# Side-chain substitutions in a minibinder for a Paenibacillus protein

The starting design is a 66-residue minibinder that lays two helices against its target, an integron-associated effector binding protein domain-containing protein from Paenibacillus. All structures and binding outcomes here come from computation, and none is measured.

Target: MSVGDDDQINQLRGGIKVDYLSEVTIVSLGAMKVVSGVRASDNPEDEVISFVTEWAKRAGIRTDARQFGFDVPVSDEDQEKGLRGYEYWVVVEEGPSFLESGLEYKHVGDCKYAILRITEPMVDPFERIPLGWKKLAGWVNSRGYKTSCDQDRFWLEEKLEIDGSVYMDLYFPIE

Starting design: MKKKKYLYFTEEEFEEYKEFAKDLGYEKFKAEFKDGGNAKNISIYASNPNILALLEKVIYYERRRR

Folding the sequences together gives this model.
């Protein structure tokens, strides 16, 4: 930490400075139409992403459609087993002509977010992704923004590929 | 609010996650420590259950960090 990154050692949570975490910015997302899937398992992210994106391919959804994932609670029984839940959205321009069992067509209202970008999250995801969320949450609190209490608001993750590099944008809903 | 998972924390871990939970907007985040100093019973309350799922992922991920 002391070598070459003294200004990245910041004990304030929102002031965390490491080279793979951006500064925080504010954006608003407009209302969206999505096709959604959910999985509860010991690896729900990969399972639900595959489930929803395989449908999107068969349905002819644009390959550049925006996609978001977020953690969701599981049943009491699954929680006792240590399972985790994840929901995944593919944004669509119109209602789908067909859905497969387990998929849902939803309207998502507009929302304001504090956002942070993680560079190459999969290099060390168990360090990079938690630290990203801690920096983002600390920033929101330190700036006096109020966390949304609305149960229809979610802490979104958007994985992106730009010029051969992978990024993940974290979305913290604020009021 | 749904029933919570019981988690083991050291006191140091609990203090770290207590601050993160506060930043997320948790209304209650308390521990009862057993003989030997490790927390076992974590009482967590949030009006939005999605915050709980995010906290659990962060805990899950960090425990697997090298």
């Amino acid at each position: 930490m002391s070598v070459g990154d003294d200004d990245q050692i910041n004990q304030l949570r929102g002031g965390i400075k490491v080279d793979y975490l951006s500064e925080v910015t504010i954006v608003s997302l407009g209302a969206m139409k999505v096709v959604s899937g959910v999985r509860a398992s010991d690896n729900p992210e990969d399972e639900v992403i595959s489930f929803v994106t395989e449908w999107a391919k068969r349905a002819g959804i644009r390959t550049d459609a925006r996609q978001f994932g977020f953690d969701v609670p599981v049943s009491d029984e699954d929680q006792e087993k240590g399972l985790r839940g994840y929901e995944y959205w593919v944004v669509v321009e119109e209602g789908p002509s067909f859905l497969e069992s387990g998929l849902e067509y939803k309207h998502v209202g507009d929302c304001k977010y504090a956002i942070l970008r993680i560079t190459e999250p999969m290099v060390d995801p168990f360090e990079r992704i938690p630290l990203g969320w801690k920096k983002l949450a600390g920033w929101v609190n330190s700036r006096g923004y109020k966390t949304s209490c609305d149960q229809d608001r979610f802490w979104l993750e958007e994985k992106l590929e730009i010029d051969g590099s992978v990024y993940m944008d974290l979305y913290f809903p604020i009021e | 609010m749904k029933k919570k998972k019981y988690l083991y924390f050291t006191e140091e871990e609990f203090e770290e996650y207590k601050e993160f939970a506060k930043d997320l907007g948790y209304e209650k985040f308390k521990a009862e420590f057993k003989d030997g100093g490790n927390a076992k019973n974590i009482s967590i309350y949030a009006s939005n259950p999605n915050i709980l799922a995010l906290l659990e992922k962060v805990i899950y991920y960090e425990r697997r960090r090298r």

The binder's first helix sets Phe20 against target Trp133, Lys134 and Ala137. A loop carrying Asn48 leads into the second helix, which runs from target Trp155, past Trp133, to Phe126. The first strand reaches target Gln79.

Each design is compared with the reference, the best design so far. Residues belong to the binder unless marked as the target's.

## Methionine in place of Lys4, histidine in place of Asn50

Q: How does this pair compare with the starting design?

A: It is predicted to improve binding, and becomes the reference. Early in the second helix, His50 keeps asparagine's contacts with target Phe154 and Trp155 and adds Phe70 and Val72. Its ring plausibly covers this hydrophobic patch better. Strand position 4 makes no steady contact either way, but neither substitution is tested alone.

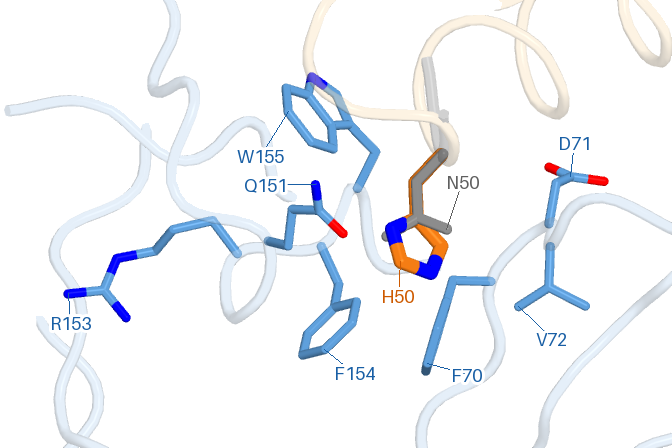
Histidine in place of Asn50 near target Phe70, Val72, Phe154 and Trp155, with the old side chain gray, the new orange and target residues blue. Throughout, dashed lines are the polar contacts of just the one model drawn; the discussion ignores those that don't recur across predictions.

## Tyrosine in place of Lys5, phenylalanine in place of Leu54

Q: What do these aromatic side chains do?

A: The modelled interaction gets much weaker, so the reference stays. Strand residue Tyr5 loses lysine's contact with target Gln79. In the second helix, Phe54 still meets target Trp133 and Trp155, but Asn48 and His50 lose touch with the latter. The bulkier ring may disturb its neighbors' fit.

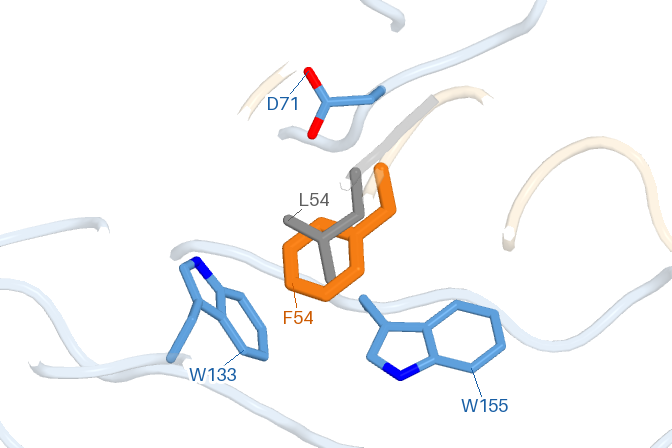
Phenylalanine in place of Leu54, with target Trp133 and Trp155.

## Arginine in place of Ile51, aspartate in place of Glu62

Q: How do these second-helix substitutions fare?

A: They are expected to hurt, and are dropped. Arg51 retains contact with target Trp155 and adds a hydrogen bond to the backbone of target Ser148. The shorter Asp62 keeps the salt bridge to target Lys134 but leaves Pro130. Lost packing may outweigh the new bond.

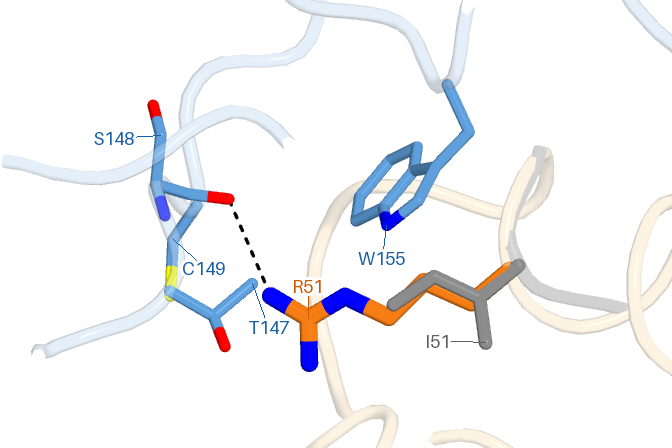
Arginine in place of Ile51, with target Ser148 and Trp155.

## Lysine in place of Ala53, threonine in place of Leu54

Q: What follows when these helical neighbors turn polar?

A: The design is a poorer predicted binder and is set aside. Lys53 still meets target Asp71, Val72 and Pro73, and Thr54 both target tryptophans, but Pro49 and His50 lose nearby contacts. Lysine may crowd the site, while threonine offers less hydrophobic surface than leucine.

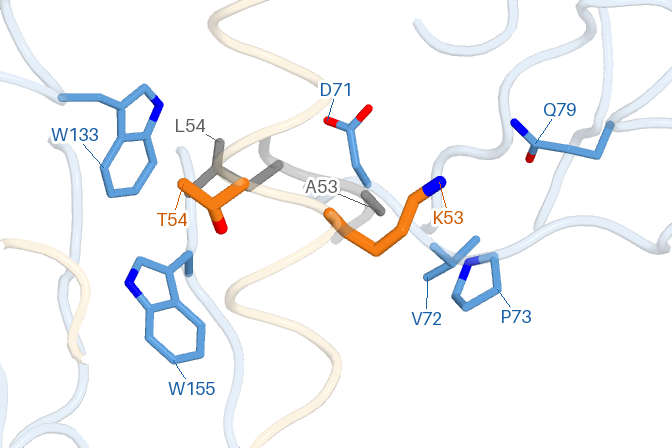
Lysine in place of Ala53 and threonine in place of Leu54, with target Asp71, Val72, Pro73, Trp133 and Trp155.

## Tyrosine in place of Met4, isoleucine in place of Tyr61

Q: What is the effect of this pair?

A: It is predicted to impair binding, leaving the reference unchanged. Position 4 still has no steady partner. Late in the second helix, Ile61 lacks tyrosine's hydrogen bond to target Glu45 and its contact with Ile129, the likelier source of the decline.

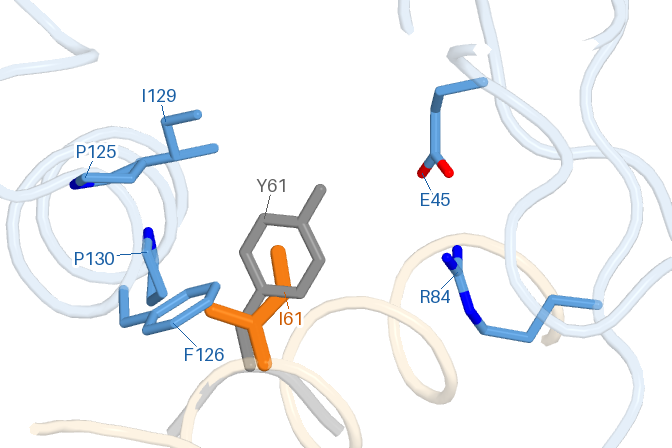
Isoleucine in place of Tyr61, with target Glu45, Phe126, Ile129 and Pro130.

## Asparagine in place of Lys5, isoleucine in place of Leu54

Q: Where does this design stand?

A: Predicted binding is about the same, and the reference is retained. Asn5 gives up target Gln79, while Ile54 preserves contact with target Trp133 and Trp155. An aliphatic side chain of leucine's size appears to suit this spot.

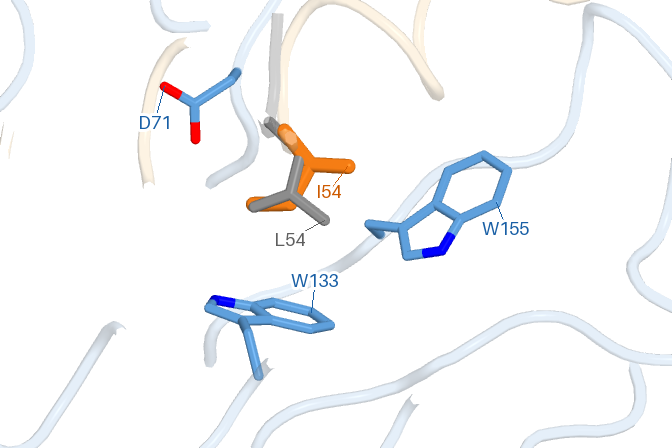
Isoleucine in place of Leu54, with target Trp133 and Trp155.

## Valine in place of Leu24, glutamate in place of Asn48

Q: How do these first-helix and loop substitutions compare with the reference?

A: They are expected to hurt greatly, and neither is kept. Val24 only grazes target Phe172, where leucine nestles, and loses a backbone hydrogen bond to target Thr147. Glu48 loses asparagine's hydrogen bonds to the backbone of target Asp150 and Arg153, perhaps because a carboxylate cannot donate them. Either loss could matter.

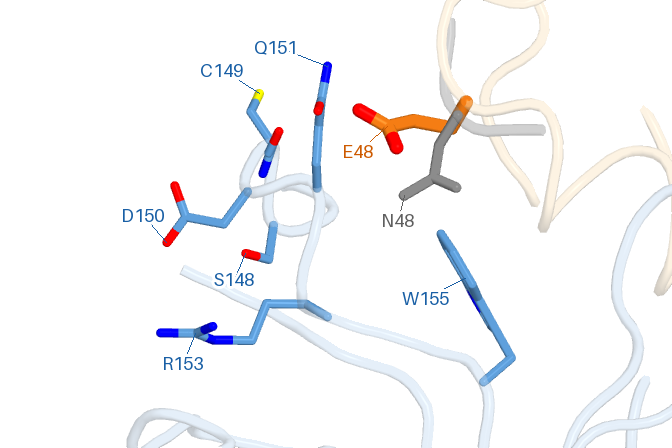
Glutamate in place of Asn48, with target Asp150, Arg153 and Trp155.

## Phenylalanine in place of Tyr61, arginine in place of Glu62

Q: What happens with these adjacent substitutions?

A: The modelled interaction gets weaker, and the reference holds. Phe61 keeps tyrosine's hydrophobic contacts but has no hydroxyl for target Glu45. Arg62 reverses the charge and forfeits the salt bridge to target Lys134. Both polar links may contribute.

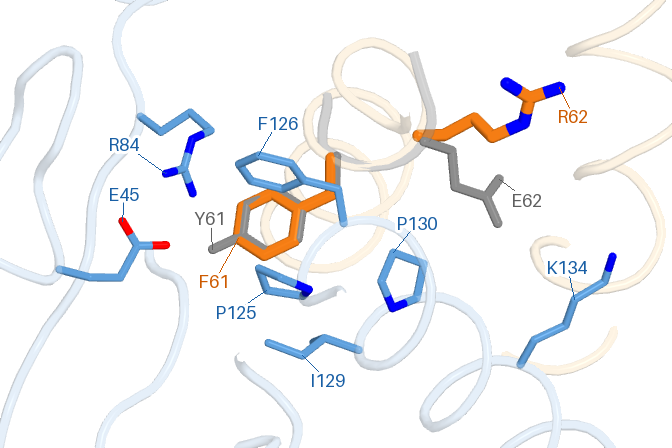
Phenylalanine in place of Tyr61 and arginine in place of Glu62, with target Glu45, Phe126, Pro130 and Lys134.

## Leucine in place of Ala53, glutamine in place of Glu62

Q: What comes of this combination?

A: It is expected to be a far weaker binder and is discarded. Leu53 has alanine's partners, but Pro49 leaves target Pro73 and Asn48 loses its bond to target Arg153, suggesting crowding. Neutral Gln62 trades the salt bridge with target Lys134 for a hydrogen bond.

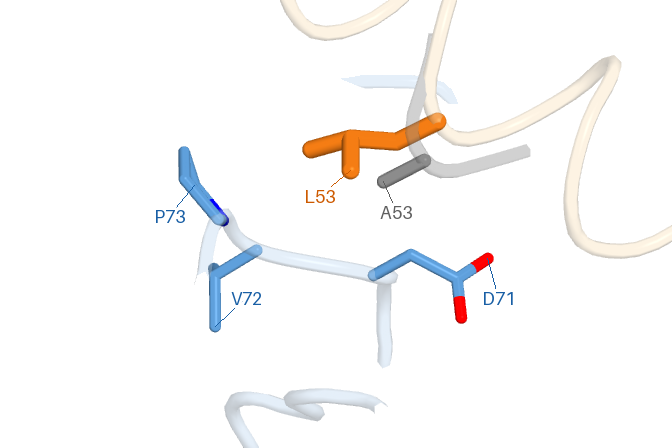
Leucine in place of Ala53, with target Asp71, Val72 and Pro73.

## Tyrosine in place of Lys5, tyrosine in place of Leu24

Q: How does the binder take these tyrosines?

A: They are predicted to impair binding severely, so the reference stands. Tyr5 touches target Pro73 instead of Gln79. Tyr24 loses leucine's hold on target Thr147 and Phe172, and neighboring Asp23 separates from target Asn141. The ring may not fit leucine's niche.

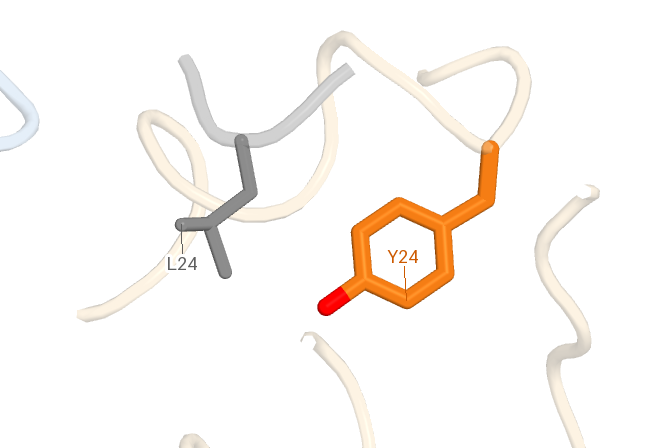
Tyrosine in place of Leu24, with the old binder overlaid on the new pose and no target residue near enough to draw.

## Histidine in place of Ala53, leucine in place of Arg65

Q: What do these second-helix changes bring?

A: The result is a poorer predicted binder, which is not carried forward. His53 keeps alanine's partners, but His50 loses target Phe70 and Val72, again suggesting too much bulk at position 53. Near the helix end, Leu65 keeps target Phe126 and adds Glu127.

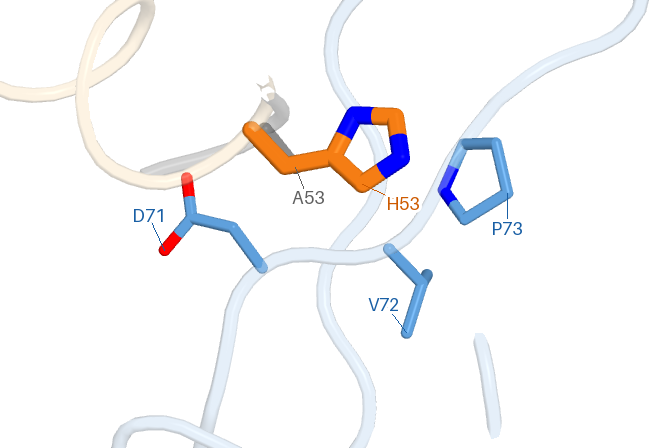
Histidine in place of Ala53, with target Asp71, Val72 and Pro73.

## Histidine in place of Lys2, glutamate in place of Tyr8

Q: How do these substitutions near the N-terminus fare?

A: The modelled interaction gets much stronger, making this the new reference. Neither original residue has a steady target contact. His2 now hydrogen-bonds to target Gln151, and Met4 and the Lys5 backbone engage target Gln79, which Glu56 releases. The strand seems better anchored. Loop residue Glu8 has no steady partner, though an indirect role is possible.

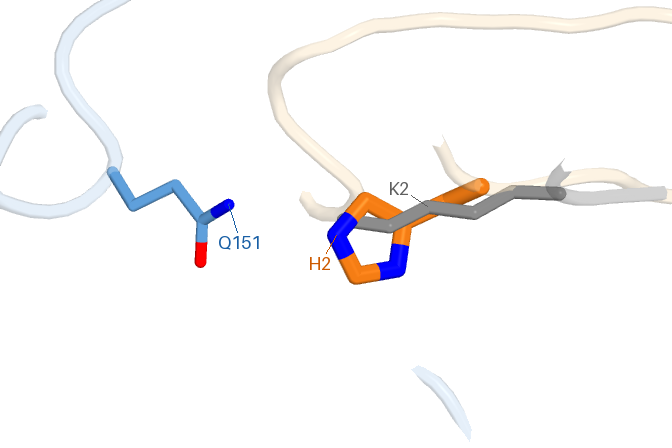
Histidine in place of Lys2, with target Gln151.

## Glutamate in place of Asp23, proline in place of Leu54

Q: What does this substitution in each helix do?

A: The pair is expected to hurt badly and is dropped. Glu23 keeps target Ala137 and Asn141 and gains a salt bridge to Arg13. Pro54 still touches both target tryptophans, but proline lacks the backbone NH a helix needs, so distortion is a plausible cause.

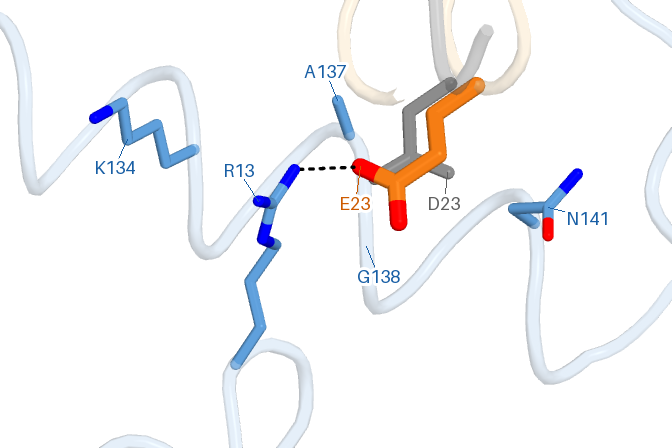
Glutamate in place of Asp23, with target Arg13, Ala137 and Asn141.

## Tyrosine in place of Glu16, histidine in place of Tyr61

Q: How does this design compare?

A: It is a much poorer predicted binder, and the reference remains. In the first helix, Tyr16 replaces a salt bridge to target Lys134 with a hydrogen bond. His61 retains target Phe126 but loses Glu45, Ile129 and Pro130, probably lacking tyrosine's reach.

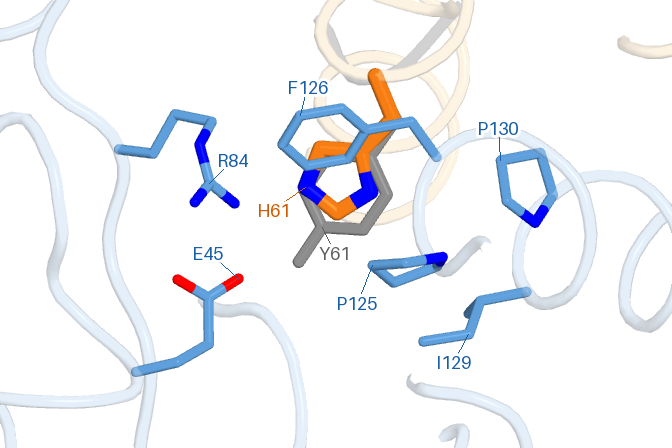
Histidine in place of Tyr61, with target Glu45, Phe126, Ile129 and Pro130.

## Alanine in place of Glu15, asparagine in place of Leu24

Q: What results from these first-helix substitutions?

A: Predicted binding is far weaker, so neither is kept. Position 15 has no steady contact before or after. Asn24 still meets target Phe172 but loses the backbone bond to Thr147, while Asp23 leaves target Ala137 and Asn141. A polar amide probably suits this niche poorly.

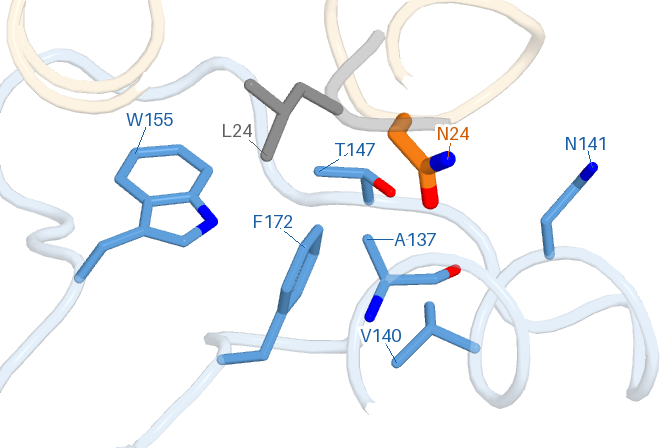
Asparagine in place of Leu24, with target Ala137, Asn141, Thr147 and Phe172.

## What the target wants

The best design carries His2, Met4, Glu8 and His50. It is expected to be a far stronger binder than the start, with a confidently modelled interface.

Final design: MHKMKYLEFTEEEFEEYKEFAKDLGYEKFKAEFKDGGNAKNISIYASNPHILALLEKVIYYERRRR

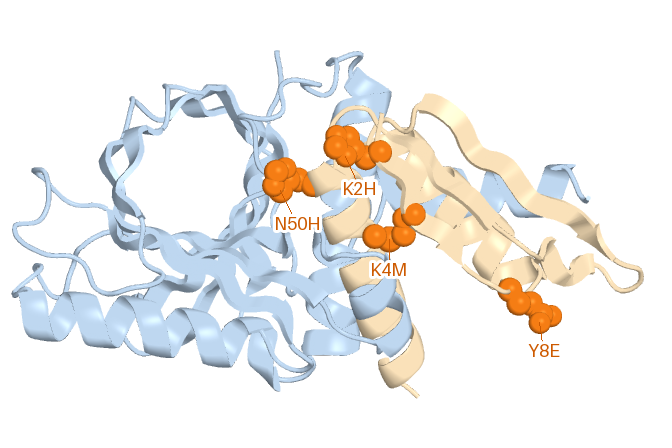
The final complex, with the target pale blue, the binder pale orange and side chains differing from the start as orange spheres.

Because substitutions come in pairs, individual preferences are inferences. The predictions favor a hydrophobic center: Phe20 by target Trp133, Leu24 against target Phe172, Ile51 against target Trp155, and leucine or isoleucine at position 54 touching both tryptophans. Beside it, they favor the His50 ring and a small Ala53.

They also favor specific polar links: His2 to target Gln151, Asn48 to the target backbone, the Tyr61 hydroxyl to target Glu45, and Glu16 and Glu62 to target Lys134. Lys57, never varied, pairs with target Asp71 and Glu157.

The predictions argue against bulk at position 53, phenylalanine, threonine or proline at 54, and reshaping Leu24. They likewise disfavor designs that give up Asn48, Tyr61 or the salt bridges to target Lys134.